# Nanobody design against an XRE family transcriptional regulator

The starting design is a nanobody modelled against a mostly helical surface of an XRE family transcriptional regulator from Alphaproteobacteria.

Target sequence: MSRASSIKAAANGRKSRIAPVDFTLFALFLEARRIHRGKSPTRVAKEADVEVDAVFRAARGRDPGLDEFLALCAWIGEEPALFLKKEVRHGQARCL

Starting nanobody: ELQLVESGGGLVQAGGSLTVSCAASGDISGITLLGWSRQAPGKERELVAEIRGSGITNYADTVKGRFTISRDNAKNTLYLQMNSLKPEDTAMYYCAAVQYVDGRFRAHWGQGTQVTVSG

Computed backbone of the complex, before any changes:
């Protein structure tokens, strides 16, 4: 799969097939899991072995950094693929 | 299944105020987090505000002091009161919910309500 054939994919992503991360969805899952586990952002940072600023960036829907994203996915307990934008993959951006 | 429907969007002049609403219906059990996000033309969707079951709120830096998130549990309705509106607040506003079901989180979005700030 090579290339996306849609007008948007042809914009034109023939050079890259890796969908960007949906950091809004990621932030929602991170915050929901943190609240569910009763953990502060500082405690999340310690448990995931990332800087607390990365946790704050992620919680606000910003890119925390690749290594930090992967570590936080592990902390959340979800595969990174869950958070990829679905338009590029011809799928939904949300998990139902 | 959980359904979210936004309303209250419209055209408003810069400096004005507007409240958007999100009605939740269907299976509302297990909602862990409610919030608002927005997407302006040509931009990424961004988080605006969140409210937890405890009532604790969180806001994006760009809206702090101007926007207030609240909920009415009796009506299962989420609100976003927007004051001191700026043209850069123009966006489609989406209600979001994160639900915990069967050991997993599920995210839900509504269809959005358009807010347009002129000036």
């Amino acid at each position: 799969m090579s290339r996306a054939s849609s007008i948007k994919a042809a914009a034109n992503g023939r050079k890259s097939r890796i969908a960007p991360v949906d950091f809004t969805l990621f932030a929602l899952f991170l915050e929901a899991r943190r609240i569910h586990r009763g953990k502060s952002p500082t405690r999340v940072a310690k448990e995931a072995d990332v800087e607390v600023d990365a946790v704050f960036r992620a919680a606000r829907g910003r890119d925390p950094g690749l290594d930090e994203f992967l570590a936080l996915c592990a902390w959340i307990g979800e595969e990174p693929a869950l958070f990829l934008k679905k338009e590029v993959r011809h799928g939904q951006a949300r998990c139902l | 299944e959980l359904q979210l429907v936004e309303s209250g969007g419209g055209l408003v002049q810069a400096g004005g105020s507007l409240t958007v609403s999100c009605a939740a219906s269907g299976d509302i059990s297990g909602i862990t987090l409610l919030g608002w996000s927005r997407q302006a033309p040509g931009k990424e969707r961004e988080l605006v505000a969140e409210i937890r079951g405890s009532g604790i709120t969180n806001y994006a830096d760009t809206v702090k002091g101007r926007f207030t998130i609240s909920r009415d549990n009796a009506k299962n309705t989420l609100y976003l009161q927007m004051n001191s509106l700026k043209p850069e607040d123009t966006a489609m506003y989406y209600c979001a919910a994160v639900q915990y079901v069967d050991g997993r989180f599920r995210a839900h979005w509504g269809q959005g309500t358009q807010v347009t700030v002129s000036g």

CDR1 and CDR3 cover a largely nonpolar patch formed by target Leu28, Phe29, Ala32, Ile35 and His36, with CDR2 at its edge. In the framework, binder Glu44 and Asp61 form salt bridges with target Lys85 and Arg60, respectively.

All structures are predicted, and every outcome comes from comparing computed interfaces, not from measurement. Numbering is sequential along each chain, and residues belong to the binder unless marked as the target's.

## 1. R52S

Arg52 in CDR2 rests on target Ile35, close to target Arg34. Serine here is predicted to boost binding, and the variant becomes the incumbent. Ser52 keeps the contact with target Ile35, while Leu33 and Glu50 now meet target Glu31. Relief of repulsion between the two arginines is the likely benefit.

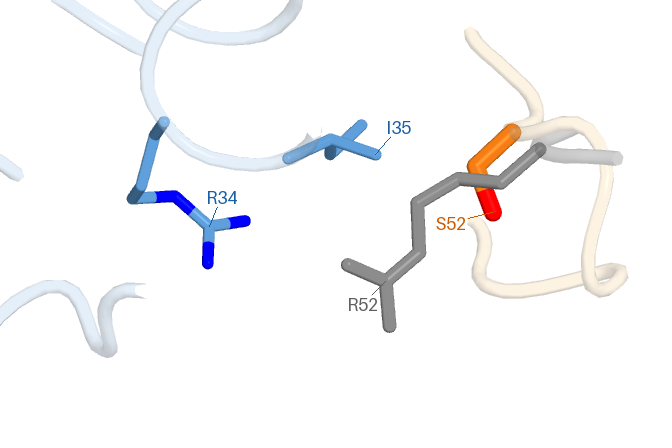
R52S beside target Arg34 and Ile35, with the old side chain gray, the new one orange and target residues blue. The close-ups each come from a single predicted structure, whose polar contacts are dashed; the discussion ignores those that don't recur across predictions.

## 2. T32I, Y59E, F105E

Thr32 touches target Ala32 and Ile35, Tyr59 has no consistent partner, and Phe105 lies across target Phe29, Ala32, Arg33 and His36. The combination is computed to be strongly unfavorable. No reliable pose emerges. Burying glutamate in a nonpolar patch could explain this, though the mutations are not separated.

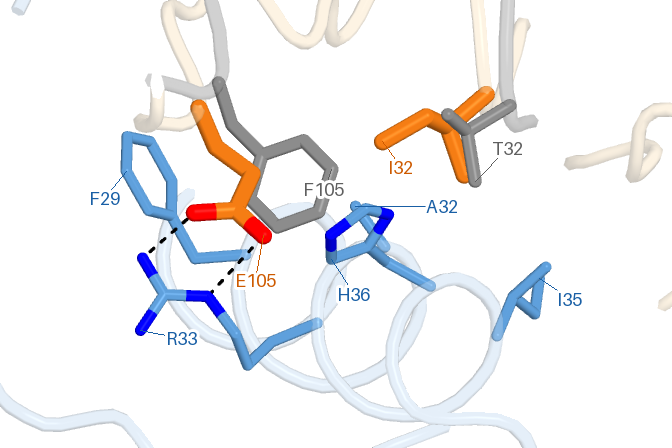
F105E and T32I with target Phe29, Ala32, Arg33, Ile35 and His36.

## 3. S52R, Y59F

Ser52 contacts target Ile35, while Tyr59 makes no lasting contact. This pair is predicted to diminish binding greatly. Arg52 again sits near target Arg34, the packing against target Glu31 disappears, and Phe59 finds no partner. Restored charge repulsion is the probable cause.

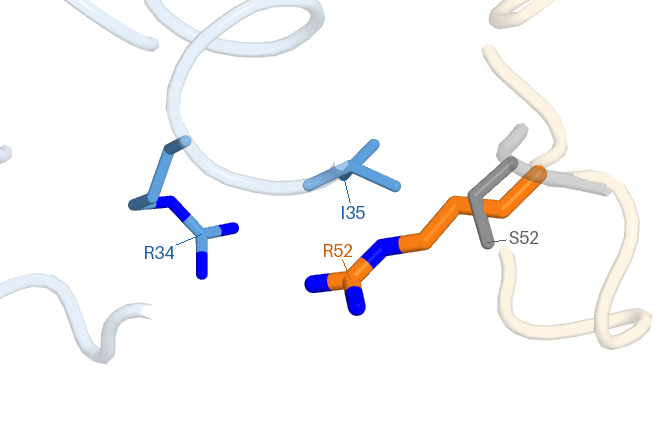
S52R near target Arg34 and Ile35.

## 4. G53S, V98M

Gly53 in CDR2 has no regular contact, and Val98 in CDR3 sits on target Leu28 and Ala32. Computed to be favorable, both mutations enter the incumbent. Ser53 gains no steady partner, but Met98 also reaches target Phe29, probably filling space that the shorter valine leaves open.

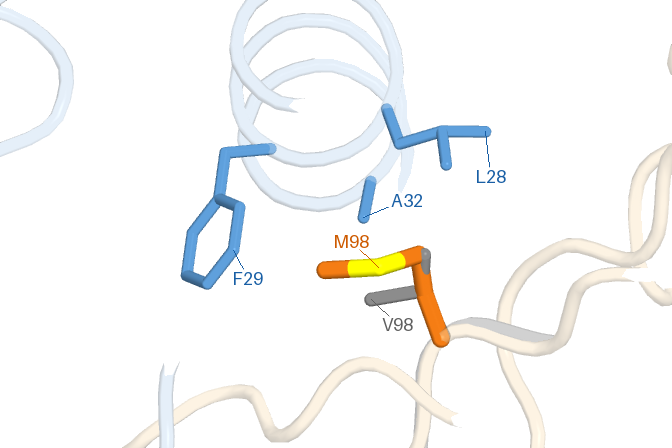
V98M with target Leu28, Phe29 and Ala32.

## 5. M98V

Met98 spans target Leu28, Phe29 and Ala32. Reverting it alone is predicted to diminish binding, so methionine stays. Val98 falls short of target Phe29, and Thr32 loses target Ile35, supporting the idea that methionine's reach matters.

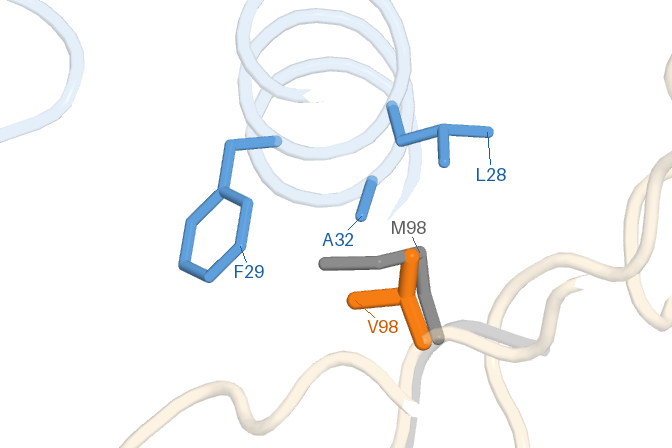
M98V against target Leu28, Phe29 and Ala32.

## 6. G103Y, A107D

In CDR3, Gly103 grazes target Arg33, and Ala107 brushes target Leu25 and Phe29. The variant is computed to be highly unfavorable. The nanobody adopts another pose, with Tyr103 just reaching target Leu28 and Asp107 hydrogen-bonding to target His36. Added bulk or charge may be incompatible with the original fit.

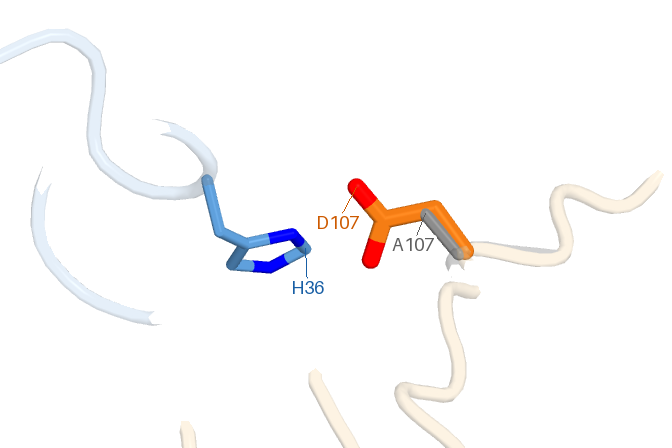
A107D and target His36, with the old binder laid onto the new pose.

## 7. Y100M, F105R, A107V

Tyr100 leans on target His36, Phe105 covers target Phe29, Ala32, Arg33 and His36, and Ala107 skims target Leu25 and Phe29. Together, the mutations are predicted to diminish binding sharply. The nanobody cannot be placed with confidence. An arginine near target Arg33 is one plausible cause.

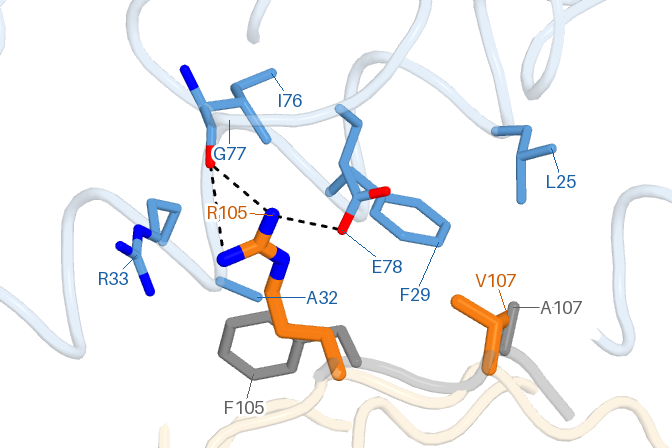
F105R and A107V with target Leu25, Phe29, Ala32, Arg33, Ile76, Gly77 and Glu78.

## 8. N58D, F105M

Asn58 in CDR2 lightly touches target Arg60, and Phe105 rests on target Phe29, Ala32, Arg33 and His36. Predicted binding is essentially unchanged, and the incumbent stands. Met105 keeps the same partners. Asp58 forms a salt bridge with target Arg60, perhaps offset by the loss of one between Arg104 and target Glu78.

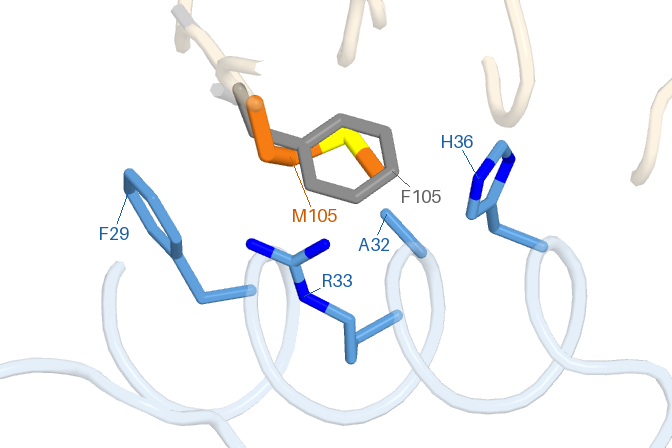
F105M with target Phe29, Ala32, Arg33 and His36.

## 9. Y59F, Y100F

Tyr59 grazes target Arg60, and Tyr100 lies against target His36. Removing both hydroxyls is computed to be about neutral and is not carried forward. Phe59 has no stable contact, while Phe100 still meets target His36, suggesting that the ring suffices there.

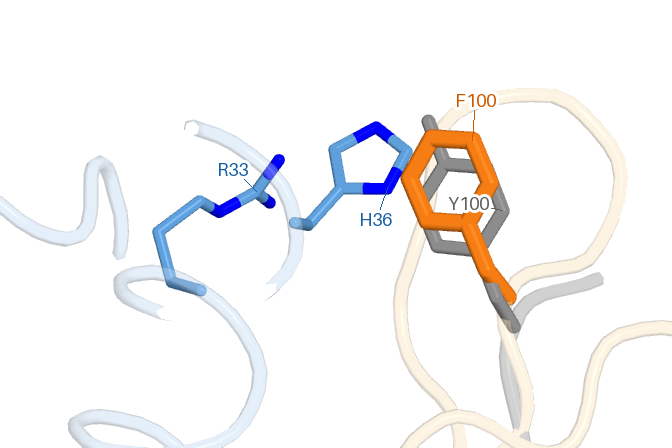
Y100F beside target Arg33 and His36.

## 10. S52M, Y100S, A107E

Ser52 meets target Ile35, Tyr100 meets target His36, and Ala107 brushes target Leu25 and Phe29. This set is predicted to diminish binding substantially. In a different pose, Met52 skims target Arg33, Arg37 and Ile76 through Glu78, Ser100 sits on target Leu28, and Glu107 grazes target Ile35. The lost ring, added bulk and new charge could each contribute.

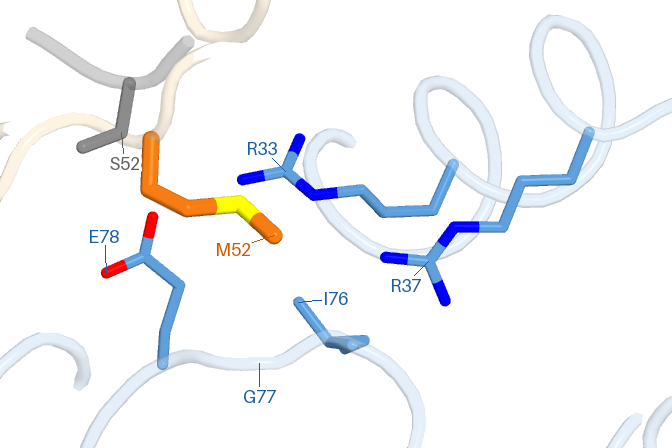
S52M with target Arg33, Arg37, Ile76, Gly77 and Glu78, the old binder overlaid on the new pose.

## 11. T32L, N58S, F105L

Thr32 in CDR1 contacts target Ala32 and Ile35, Asn58 just reaches target Arg60, and Phe105 covers target Phe29, Ala32, Arg33 and His36. The variant is computed to be favorable and becomes the incumbent. Leu32 picks up target His36 as Leu105 releases it, and Ser58 has no consistent partner. Leu33 trades target Ala32 for target Ile35, and Ala107 settles against target Phe29. The two leucines may share the helix surface better, even though Arg104 loses its salt bridge.

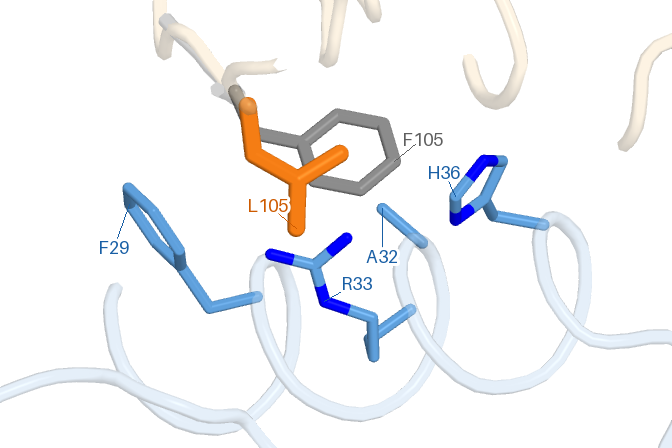
F105L with target Phe29, Ala32, Arg33 and His36.

## 12. L105F

Leu105 sits on target Phe29, Ala32 and Arg33. Restoring phenylalanine is predicted to diminish binding greatly. The ring regains target His36, but Leu32 loses target Ala32 and Ala107 loses target Phe29. With Leu32 present, the larger side chain seems to disturb the surrounding packing.

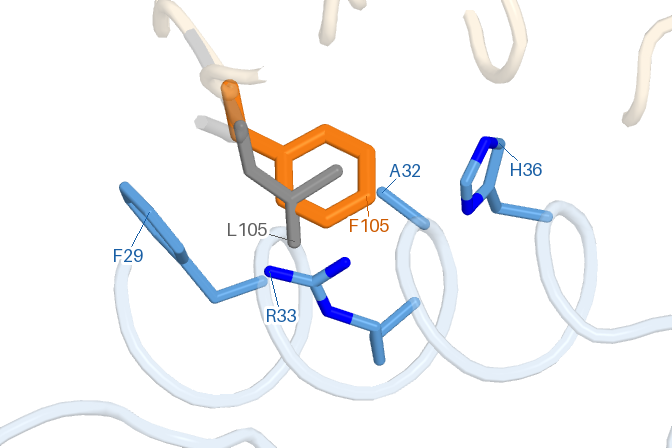
L105F against target Phe29, Ala32, Arg33 and His36.

## 13. L32N, S52T, L105I

Leu32 covers target Ala32, Ile35 and His36, Ser52 touches target Ile35, and Leu105 meets target Phe29, Ala32 and Arg33. The result is computed to be strongly unfavorable. Thr52 keeps its partner, but Asn32 only brushes target Ile35 and His36, and Ile105 loses target Ala32. Poorer nonpolar coverage probably outweighs a new hydrogen bond from Tyr100 to target Arg33.

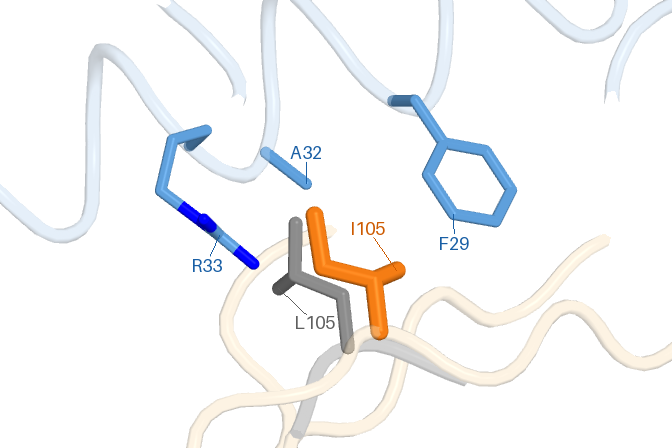
L105I with target Phe29, Ala32 and Arg33.

## 14. S52M, A96I, A107F

Ser52 rests on target Ile35, Ala96 in CDR3 grazes target Leu28, and Ala107 contacts target Phe29. Enlarging all three is predicted to diminish binding severely. No dependable pose results, possibly because at least one site lacks room.

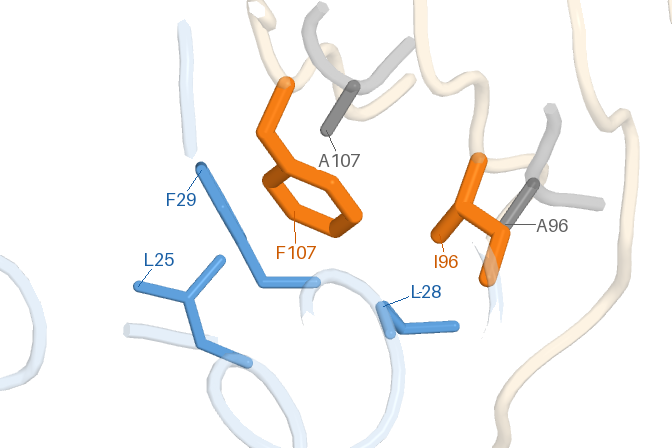
A107F and A96I with target Leu25, Leu28 and Phe29.

## 15. L32T, M98V

Leu32 lies on target Ala32, Ile35 and His36, and Met98 on target Leu28, Phe29 and Ala32. The double reversion is computed to be highly unfavorable. Thr32 misses target His36, and Val98 misses target Phe29. The penalty exceeds that of M98V alone, suggesting that Leu32 contributes too, although the backgrounds differ.

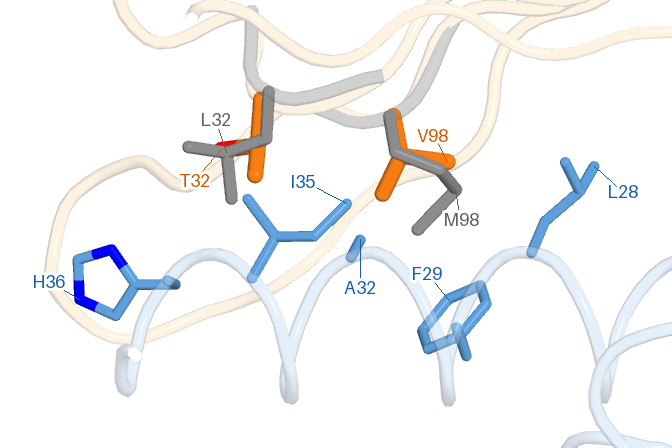
L32T and M98V with target Leu28, Phe29, Ala32, Ile35 and His36.

## 16. S53M

Ser53 makes glancing contact with target Ile35. Methionine here is predicted to diminish binding sharply. The pose shifts, Met53 finds no steady partner, and Leu32 loses target Ile35. A long side chain may fit poorly at this edge.

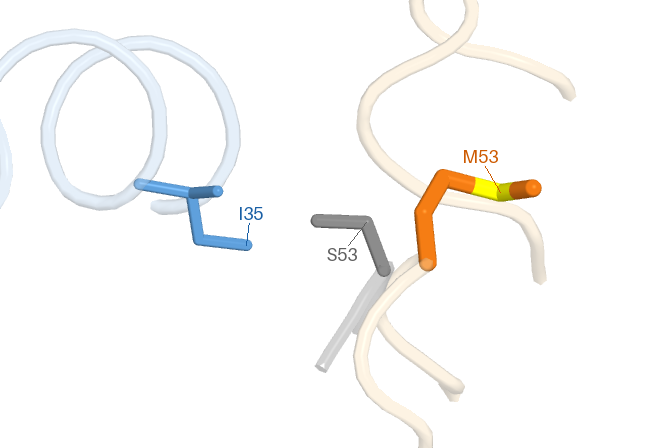
S53M beside target Ile35.

## The final design

The best design is variant 11, which carries T32L, R52S, G53S, N58S, V98M and F105L. Together these are predicted to boost binding greatly over the start, with a confidently modelled interface.

Final nanobody: ELQLVESGGGLVQAGGSLTVSCAASGDISGILLLGWSRQAPGKERELVAEISSSGITSYADTVKGRFTISRDNAKNTLYLQMNSLKPEDTAMYYCAAMQYVDGRLRAHWGQGTQVTVSG

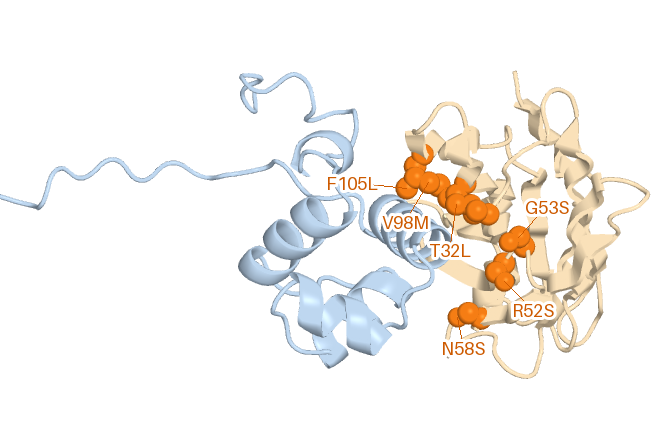
The final complex, with the target pale blue, the binder pale orange and side chains that differ from the start as orange spheres.

## What this target wants

The predictions favor well-fitted nonpolar side chains over target Leu28, Phe29, Ala32, Ile35 and His36. Binder Leu32, Leu33, Met98 and Leu105 supply that cover, with single reversions supporting Met98 and Leu105 most directly. Either tyrosine or phenylalanine at binder position 100 appears to suit target His36.

Around this core, the models favor serine at binder positions 52 and 53 and alanine at 107, though that alanine is only ever changed alongside other residues. Framework Glu44, Arg45 and Asp61 form salt bridges with target Lys85, Asp22 and Arg60, respectively, but their importance is untested.

The predictions argue against arginine at binder position 52, methionine at 53, and phenylalanine at 105 once Leu32 is present. More tentatively, since the evidence comes from combined mutations, they disfavor polar residues at binder position 32, charge at 105 or 107, and extra bulk at 96 or 107.